Q: How does a binder grip a surface where greasy side chains, which favor burial, lie beside charged ones, which need water or a partner? That is the problem at this site on a transcription factor zinc-finger domain-containing protein from Pseudomonadota.

The target sequence is: MLCPRCQQGDIAKAKIKATEQLIYICKECDATWFAFDHIGEVPFIDFGTYMLEIGLPPLLSELQVQD

The starting design, an 89-residue minibinder, is: SFRLARAARRLLEFYERHRRVLGLEAGLVEYAMRLMKEAIDAGSASVLSPEEKDFILNLVKKMIRTAREAGVDTTELKDIYERIKSALQ

Computed backbone of the complex, before any changes:
Amino acid sequence: MLCPRCQQGDIAKAKIKATEQLIYICKECDATWFAFDHIGEVPFIDFGTYMLEIGLPPLLSELQVQD
Amino acid sequence: SFRLARAARRLLEFYERHRRVLGLEAGLVEYAMRLMKEAIDAGSASVLSPEEKDFILNLVKKMIRTAREAGVDTTELKDIYERIKSALQ
């Protein structure tokens, strides 16, 4: 699915390793949603900002990409 | 190295100058500066993982995107991007 924010990246389903929380993230622009149905319908959050807010490193290596 | 330190200083100064329009969280900028300081202190970018290097470069890309959306000239940021990219290789 093409990212509705930047229109350049694909949205990946991923799990935050430390919390097991599922997210949908554009790997190009870091736009993040918490449910598939929210993509393009609900304002995105910035992945890095969210991770800092919950006390985790703002790195993509903190994610496990899901199928 | 001097090149990474100079580029990092330019980036921070640009961020501070345009902070109210860039909208990036200061914590993200601080994290990137800390990573670059680690490489500067070690004298080598190899102390940073590929993911840490990507974080730094993607942060500058975010600034470029936000600056363009706010009508701020992106020429300096694009030069800063290339300098950091070269220094992290």

A: The target offers a nonpolar patch around Leu52, Pro58 and Leu59, acidic groups at Asp30 and Asp46, and a positive charge at Arg5. All structures and binding changes here are computed, and none is confirmed by measurement. Each trial is compared with the best design so far, called the working design.

Q: The first trial is L28S. Leu28, in the binder's second helix, rests against target Gly48, Leu52 and Pro58. Does the substitution help or harm binding?

A: It harms predicted binding severely. The variant has no reliable placement on the target, so its contacts are unknown. Small, polar serine probably cannot cover the surface that leucine buries.

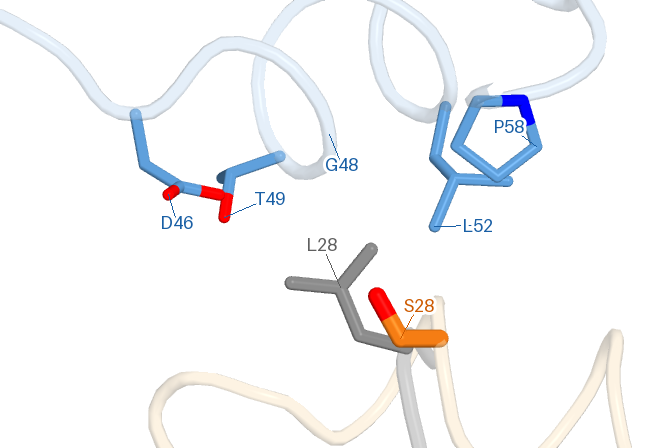
L28S near target Asp46, Gly48, Thr49, Leu52 and Pro58, with the old side chain gray, the new one orange and target residues blue. Dashes in these pictures mark polar contacts in a single prediction; only those that persist from model to model count as bonds in the text.

Q: Phe55, in the binder's third helix, lies against target Pro58 and Leu59. Does F55D disrupt association?

A: Yes, predicted association is badly disrupted, and no dependable bound arrangement emerges. A short carboxylate would likely give up water here and get little back from its nonpolar neighbors.

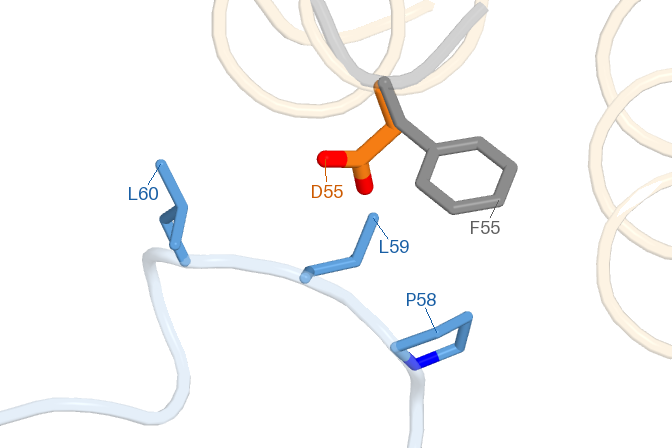
F55D laid onto the earlier design's pose, with target Pro58, Leu59 and Leu60.

Q: L28A returns to the binder leucine that touches target Gly48, Leu52 and Pro58. Is this variant tighter or looser than the working design?

A: It is predicted to be much looser, and its position on the target is uncertain. Alanine is nonpolar and suits helices, which suggests that this position also needs leucine's reach.

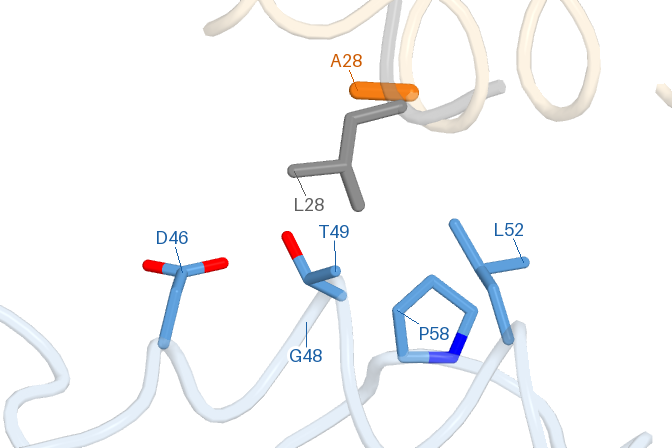
L28A with target Asp46, Gly48, Thr49, Leu52 and Pro58.

Q: Binder Arg65, in the third helix, touches target Cys29 and sits near the like charge of target Arg5. How does R65D change predicted affinity?

A: It falls sharply, leaving no trustworthy model of the complex. Reversing the charge might seem to relieve repulsion, but aspartate is much shorter and less comfortable in a helix, and those costs may dominate.

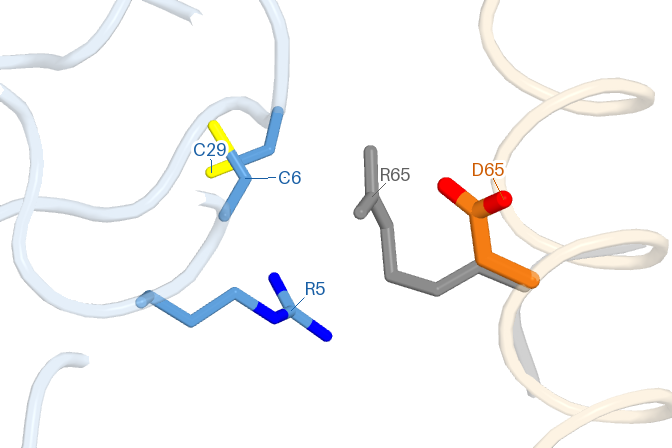
R65D laid onto the earlier design's pose, with target Arg5, Cys6 and Cys29.

Q: F55R replaces the binder's ring on target Pro58 and Leu59 with arginine. How does it stack up against the working design?

A: Roughly level in predicted binding, so Phe55 stays. Arg55 still touches target Leu59, hydrogen-bonds to the backbone of Pro58 and forms a salt bridge with Asp30. Binder Glu51 also gains contact with target Leu59 and hydrogen bonds to the backbone of Leu60 and Ser61. These additions plausibly make up for the lost ring.

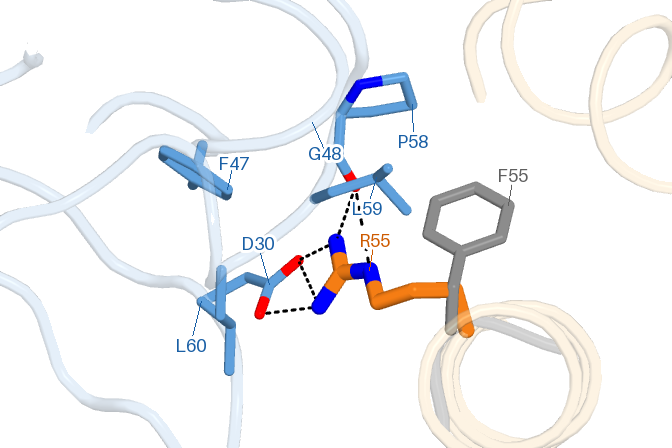
F55R with target Asp30, Phe47, Gly48, Pro58, Leu59 and Leu60.

Q: Binder Tyr31, in the second helix, also leans on target Pro58 and Leu59. Is complex formation favored or disfavored by Y31I?

A: Disfavored in the prediction, which cannot place the variant with confidence. Shorter, branched isoleucine probably fails to reproduce the broad face that tyrosine presents to the proline.

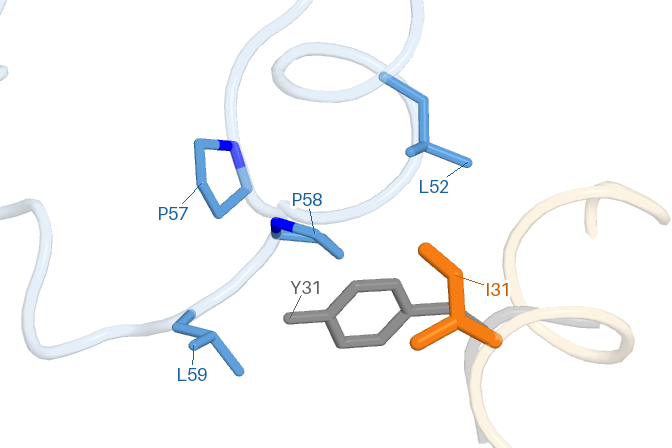
Y31I with target Leu52, Pro57, Pro58 and Leu59.

Q: Binder Leu24 sits in the loop before the second helix and makes no consistent target contact. Does L24P help or harm?

A: It helps predicted binding and enters the working design. Pro24 has no regular contact either, and binder Leu28 loses its contact with target Pro58, so the contacts do not explain the gain. Proline may restrict the loop to a useful shape.

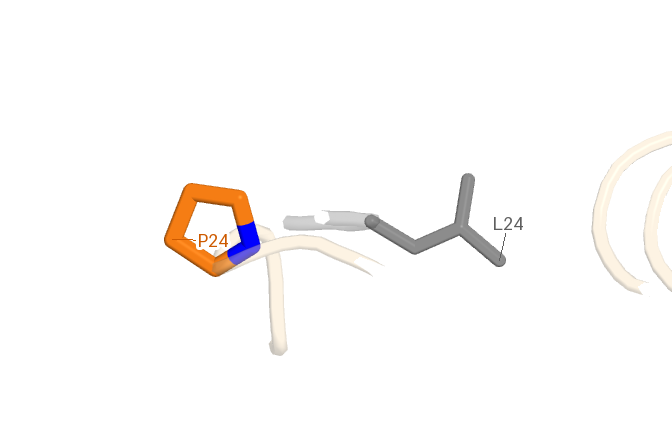
L24P with the old binder laid onto the new pose and no target residue close enough to draw.

Q: With Pro24 in place, does F55I, at the binder position resting on target Pro58 and Leu59, disrupt association?

A: Yes, modelled association suffers greatly. Yet Ile55 touches the same residues. Binder Tyr31 gains target Leu52 and binder Glu69 forms a salt bridge with target Arg5, while binder Glu51 leaves target Ser61. That hardly explains so large a drop, though isoleucine's branching next to the backbone may suit the helix or the patch poorly.

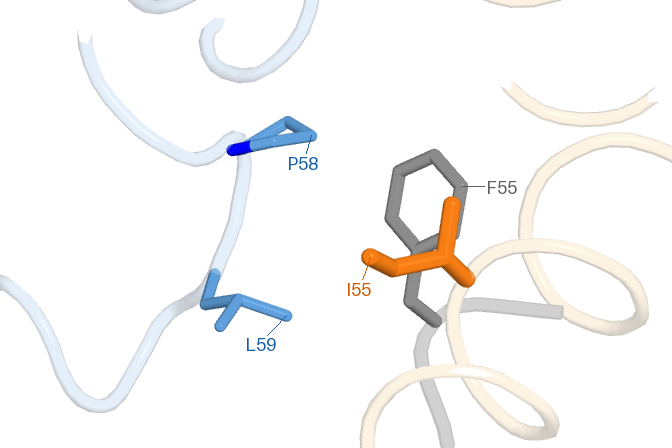
F55I with target Pro58 and Leu59.

Q: P24I replaces the binder's new loop proline, which has no lasting target contact. Tighter or looser?

A: Looser, by prediction. Ile24 finds no steady partner, although binder Leu28 regains target Pro58. Proline now outranks both leucine and isoleucine, which fits an effect on the loop's backbone.

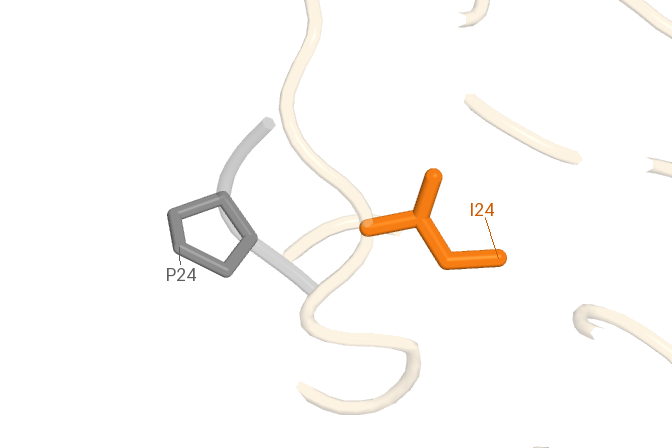
P24I with the old binder laid onto the new pose and no target residue near enough to show.

Q: In the working design, binder Tyr31 touches target Pro58. What does Y31M do to predicted affinity?

A: It falls steeply, and no convincing bound position is found. Methionine and isoleucine are both hydrophobic and both fall short, so tyrosine's flat ring, or perhaps its hydroxyl, seems to matter.

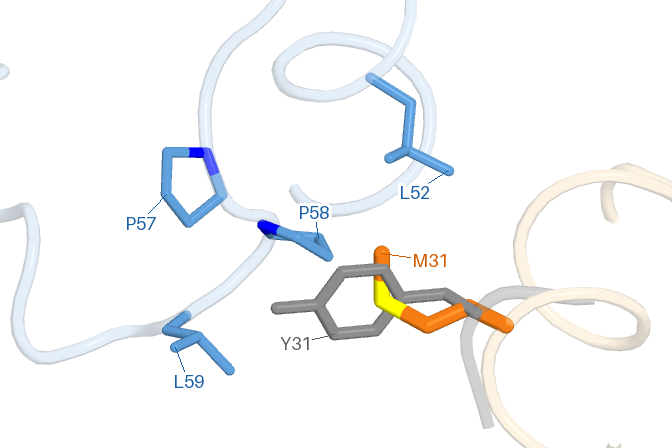
Y31M with target Leu52, Pro57, Pro58 and Leu59.

Q: This trial pairs E51W with K62F in the binder's third helix. Glu51 touches target Ser61, while Lys62 lies against target Asp30 and forms salt bridges with it and Asp46. How does the pair compare with the working design?

A: Far behind in predicted binding, with no reliable docking. Phenylalanine cannot replace those salt bridges, and tryptophan may crowd its surroundings. Since the substitutions come together, neither can be assigned the loss.

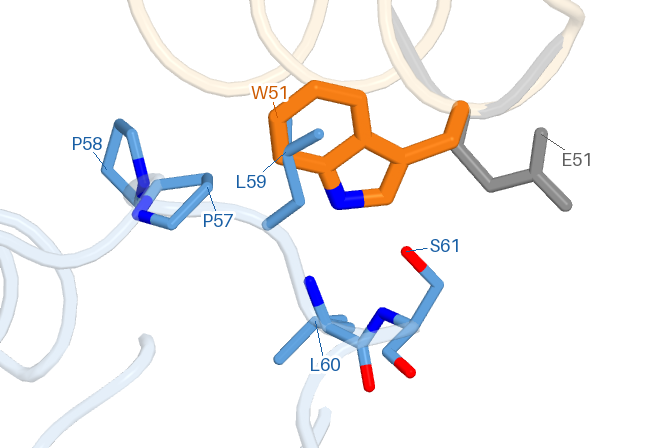
E51W laid onto the earlier design's pose, with target Pro57, Pro58, Leu59, Leu60 and Ser61.

Q: Binder loop residue Glu25 touches target Thr49 in the starting design but now has no stable contact. Does E25R favor or disfavor complex formation?

A: It is predicted to disfavor it. Arg25 has no settled partner, while binder Leu28 regains target Pro58 and binder Glu69 pairs with target Arg5. Those gains leave the decline unexplained.

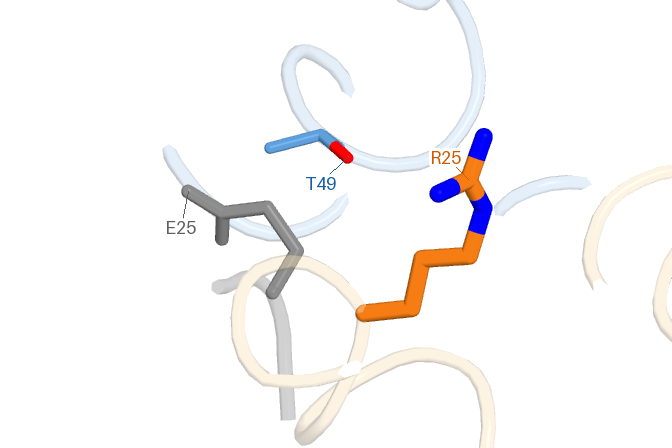
E25R with target Thr49.

Q: Binder Asn58, in the third helix, has no persistent contact with the target. Does N58R help or harm?

A: It helps, according to the prediction, and joins Pro24 in the working design. Arg58 hydrogen-bonds to the backbone of target Lys27 and Glu28, rests against that glutamate and forms a salt bridge with target Asp30. Binder Glu52 also picks up target Leu59. Arginine probably spans a gap that asparagine cannot, bringing positive charge and hydrogen-bond donors to a cluster of oxygen atoms.

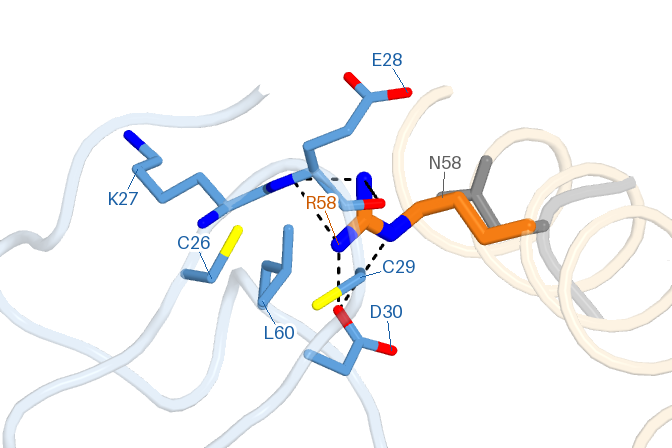
N58R with target Cys26, Lys27, Glu28, Cys29, Asp30 and Leu60.

Q: Binder Leu28 now sits on target Gly48 and Leu52. Does L28Y disrupt association?

A: Yes, heavily in the prediction, and the variant's placement is unresolved. Tyrosine may be too bulky for a spot so close to the target's helix. Together with serine and alanine, it suggests a narrow tolerance for size.

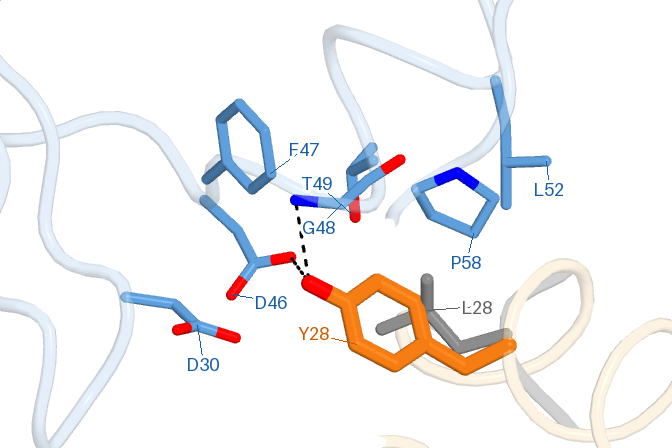
L28Y with target Asp30, Asp46, Phe47, Gly48, Thr49, Leu52 and Pro58.

Q: L28E puts glutamate in place of that same leucine on target Gly48 and Leu52. Is the variant tighter or looser?

A: It is modelled as looser. The binder's new glutamate keeps contact with target Gly48 but loses Leu52, and lies near the negative charges of target Asp30 and Asp46. Binder Arg58 also loses its hydrogen bond to the backbone of target Glu28. Repulsion and poorer nonpolar packing are the likely costs.

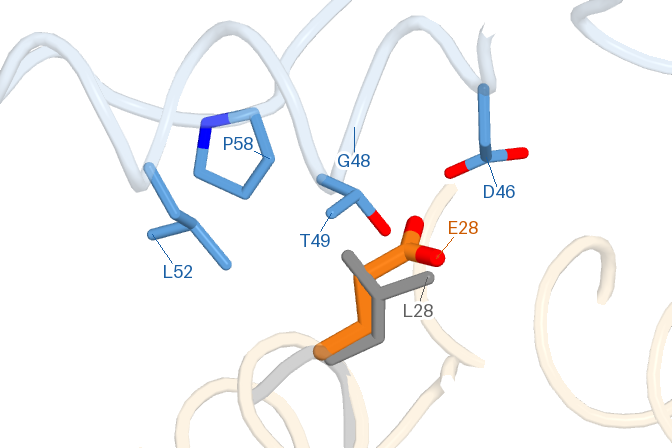
L28E with target Asp46, Gly48, Thr49, Leu52 and Pro58.

Q: Binder Glu25 still lacks a regular target partner. How does predicted affinity respond to E25Y?

A: It rises, and Tyr25 is carried forward. The tyrosine only grazes target Asp46, but binder Leu28 recovers target Pro58 and binder Arg58 gains target Leu60. The interface may settle more favorably. Removing negative charge is unlikely to be the whole reason, since E25R does that too.

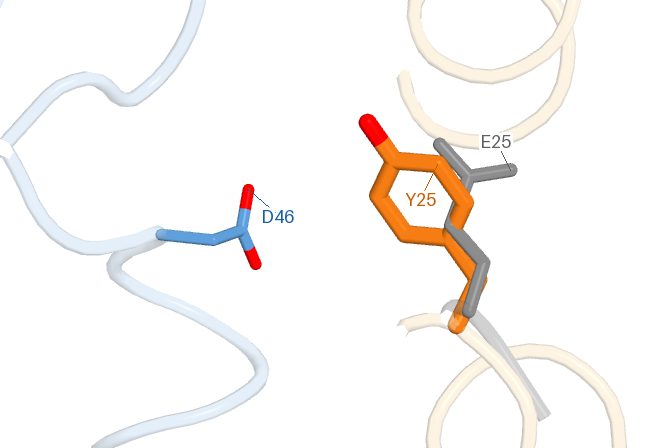
E25Y with target Asp46.

Q: This trial combines G27S and F55M. Binder Gly27, in the second helix, just brushes target Leu52, and binder Phe55 lies on target Pro58 and Leu59. How does the variant stack up?

A: Ahead in predicted binding, so both substitutions are kept. Ser27 lightly touches target Thr49 and Leu52, and Met55 retains target Pro58 and Leu59. Binder Leu28 gains target Thr49 and binder Tyr31 gains target Leu52, while binder Glu51 loses target Ser61. Serine may steady the helix, and flexible methionine may mold to the patch, but their contributions cannot be separated.

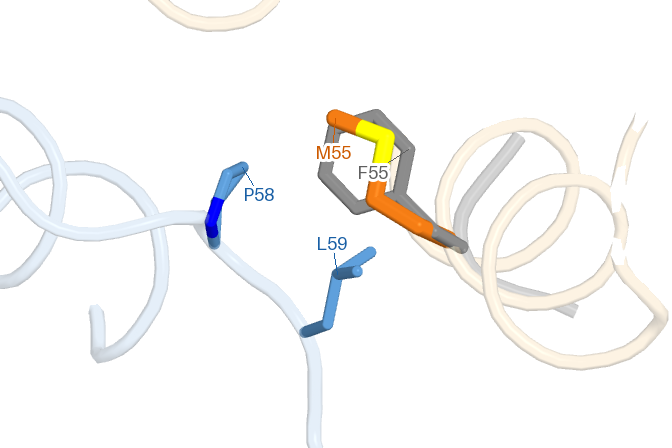
F55M with target Pro58 and Leu59.

Q: Which design is best overall?

A: The one carrying L24P, E25Y, G27S, F55M and N58R. It ranks far above the start in predicted binding, and its interface is modelled with confidence.

Its sequence is: SFRLARAARRLLEFYERHRRVLGPYASLVEYAMRLMKEAIDAGSASVLSPEEKDMILRLVKKMIRTAREAGVDTTELKDIYERIKSALQ

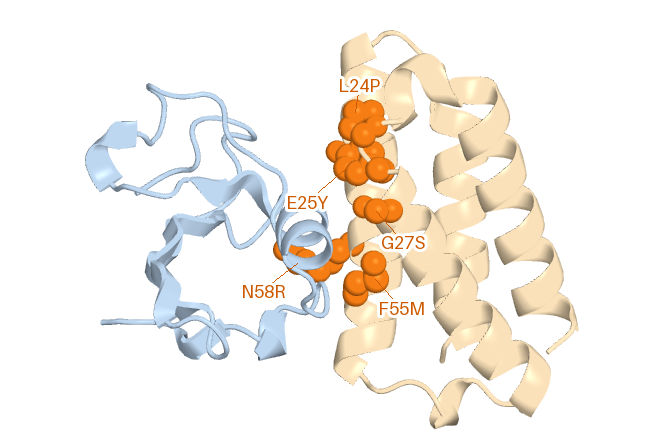
The whole final complex, with the target pale blue, the binder pale orange and side chains that differ from the start as orange spheres.

Q: What does this target want from a binder?

A: The predictions favor a fitted nonpolar center, with binder Leu28 over target Gly48, Thr49, Leu52 and Pro58, and binder Tyr31 against target Leu52 and Pro58. Smaller, bulkier or acidic replacements at 28 fare worse, as do the nonaromatic ones tried at 31. Binder position 55 covers target Pro58 and Leu59 and accepts phenylalanine, arginine or, alongside Ser27, methionine. Short, acidic aspartate and branched isoleucine are the ones to avoid there.

Beside that center, the predictions favor long, positive side chains: binder Arg58 for target Asp30 and the nearby loop backbone, and binder Lys62 for target Asp30 and Asp46, although Lys62 is never varied alone. At the edge, binder Glu69 pairs with target Arg5, and binder Arg65 is preferred to aspartate despite the neighboring like charge. In the binder's loop, they favor Pro24 and Tyr25, even though these residues have little or no direct contact with the target.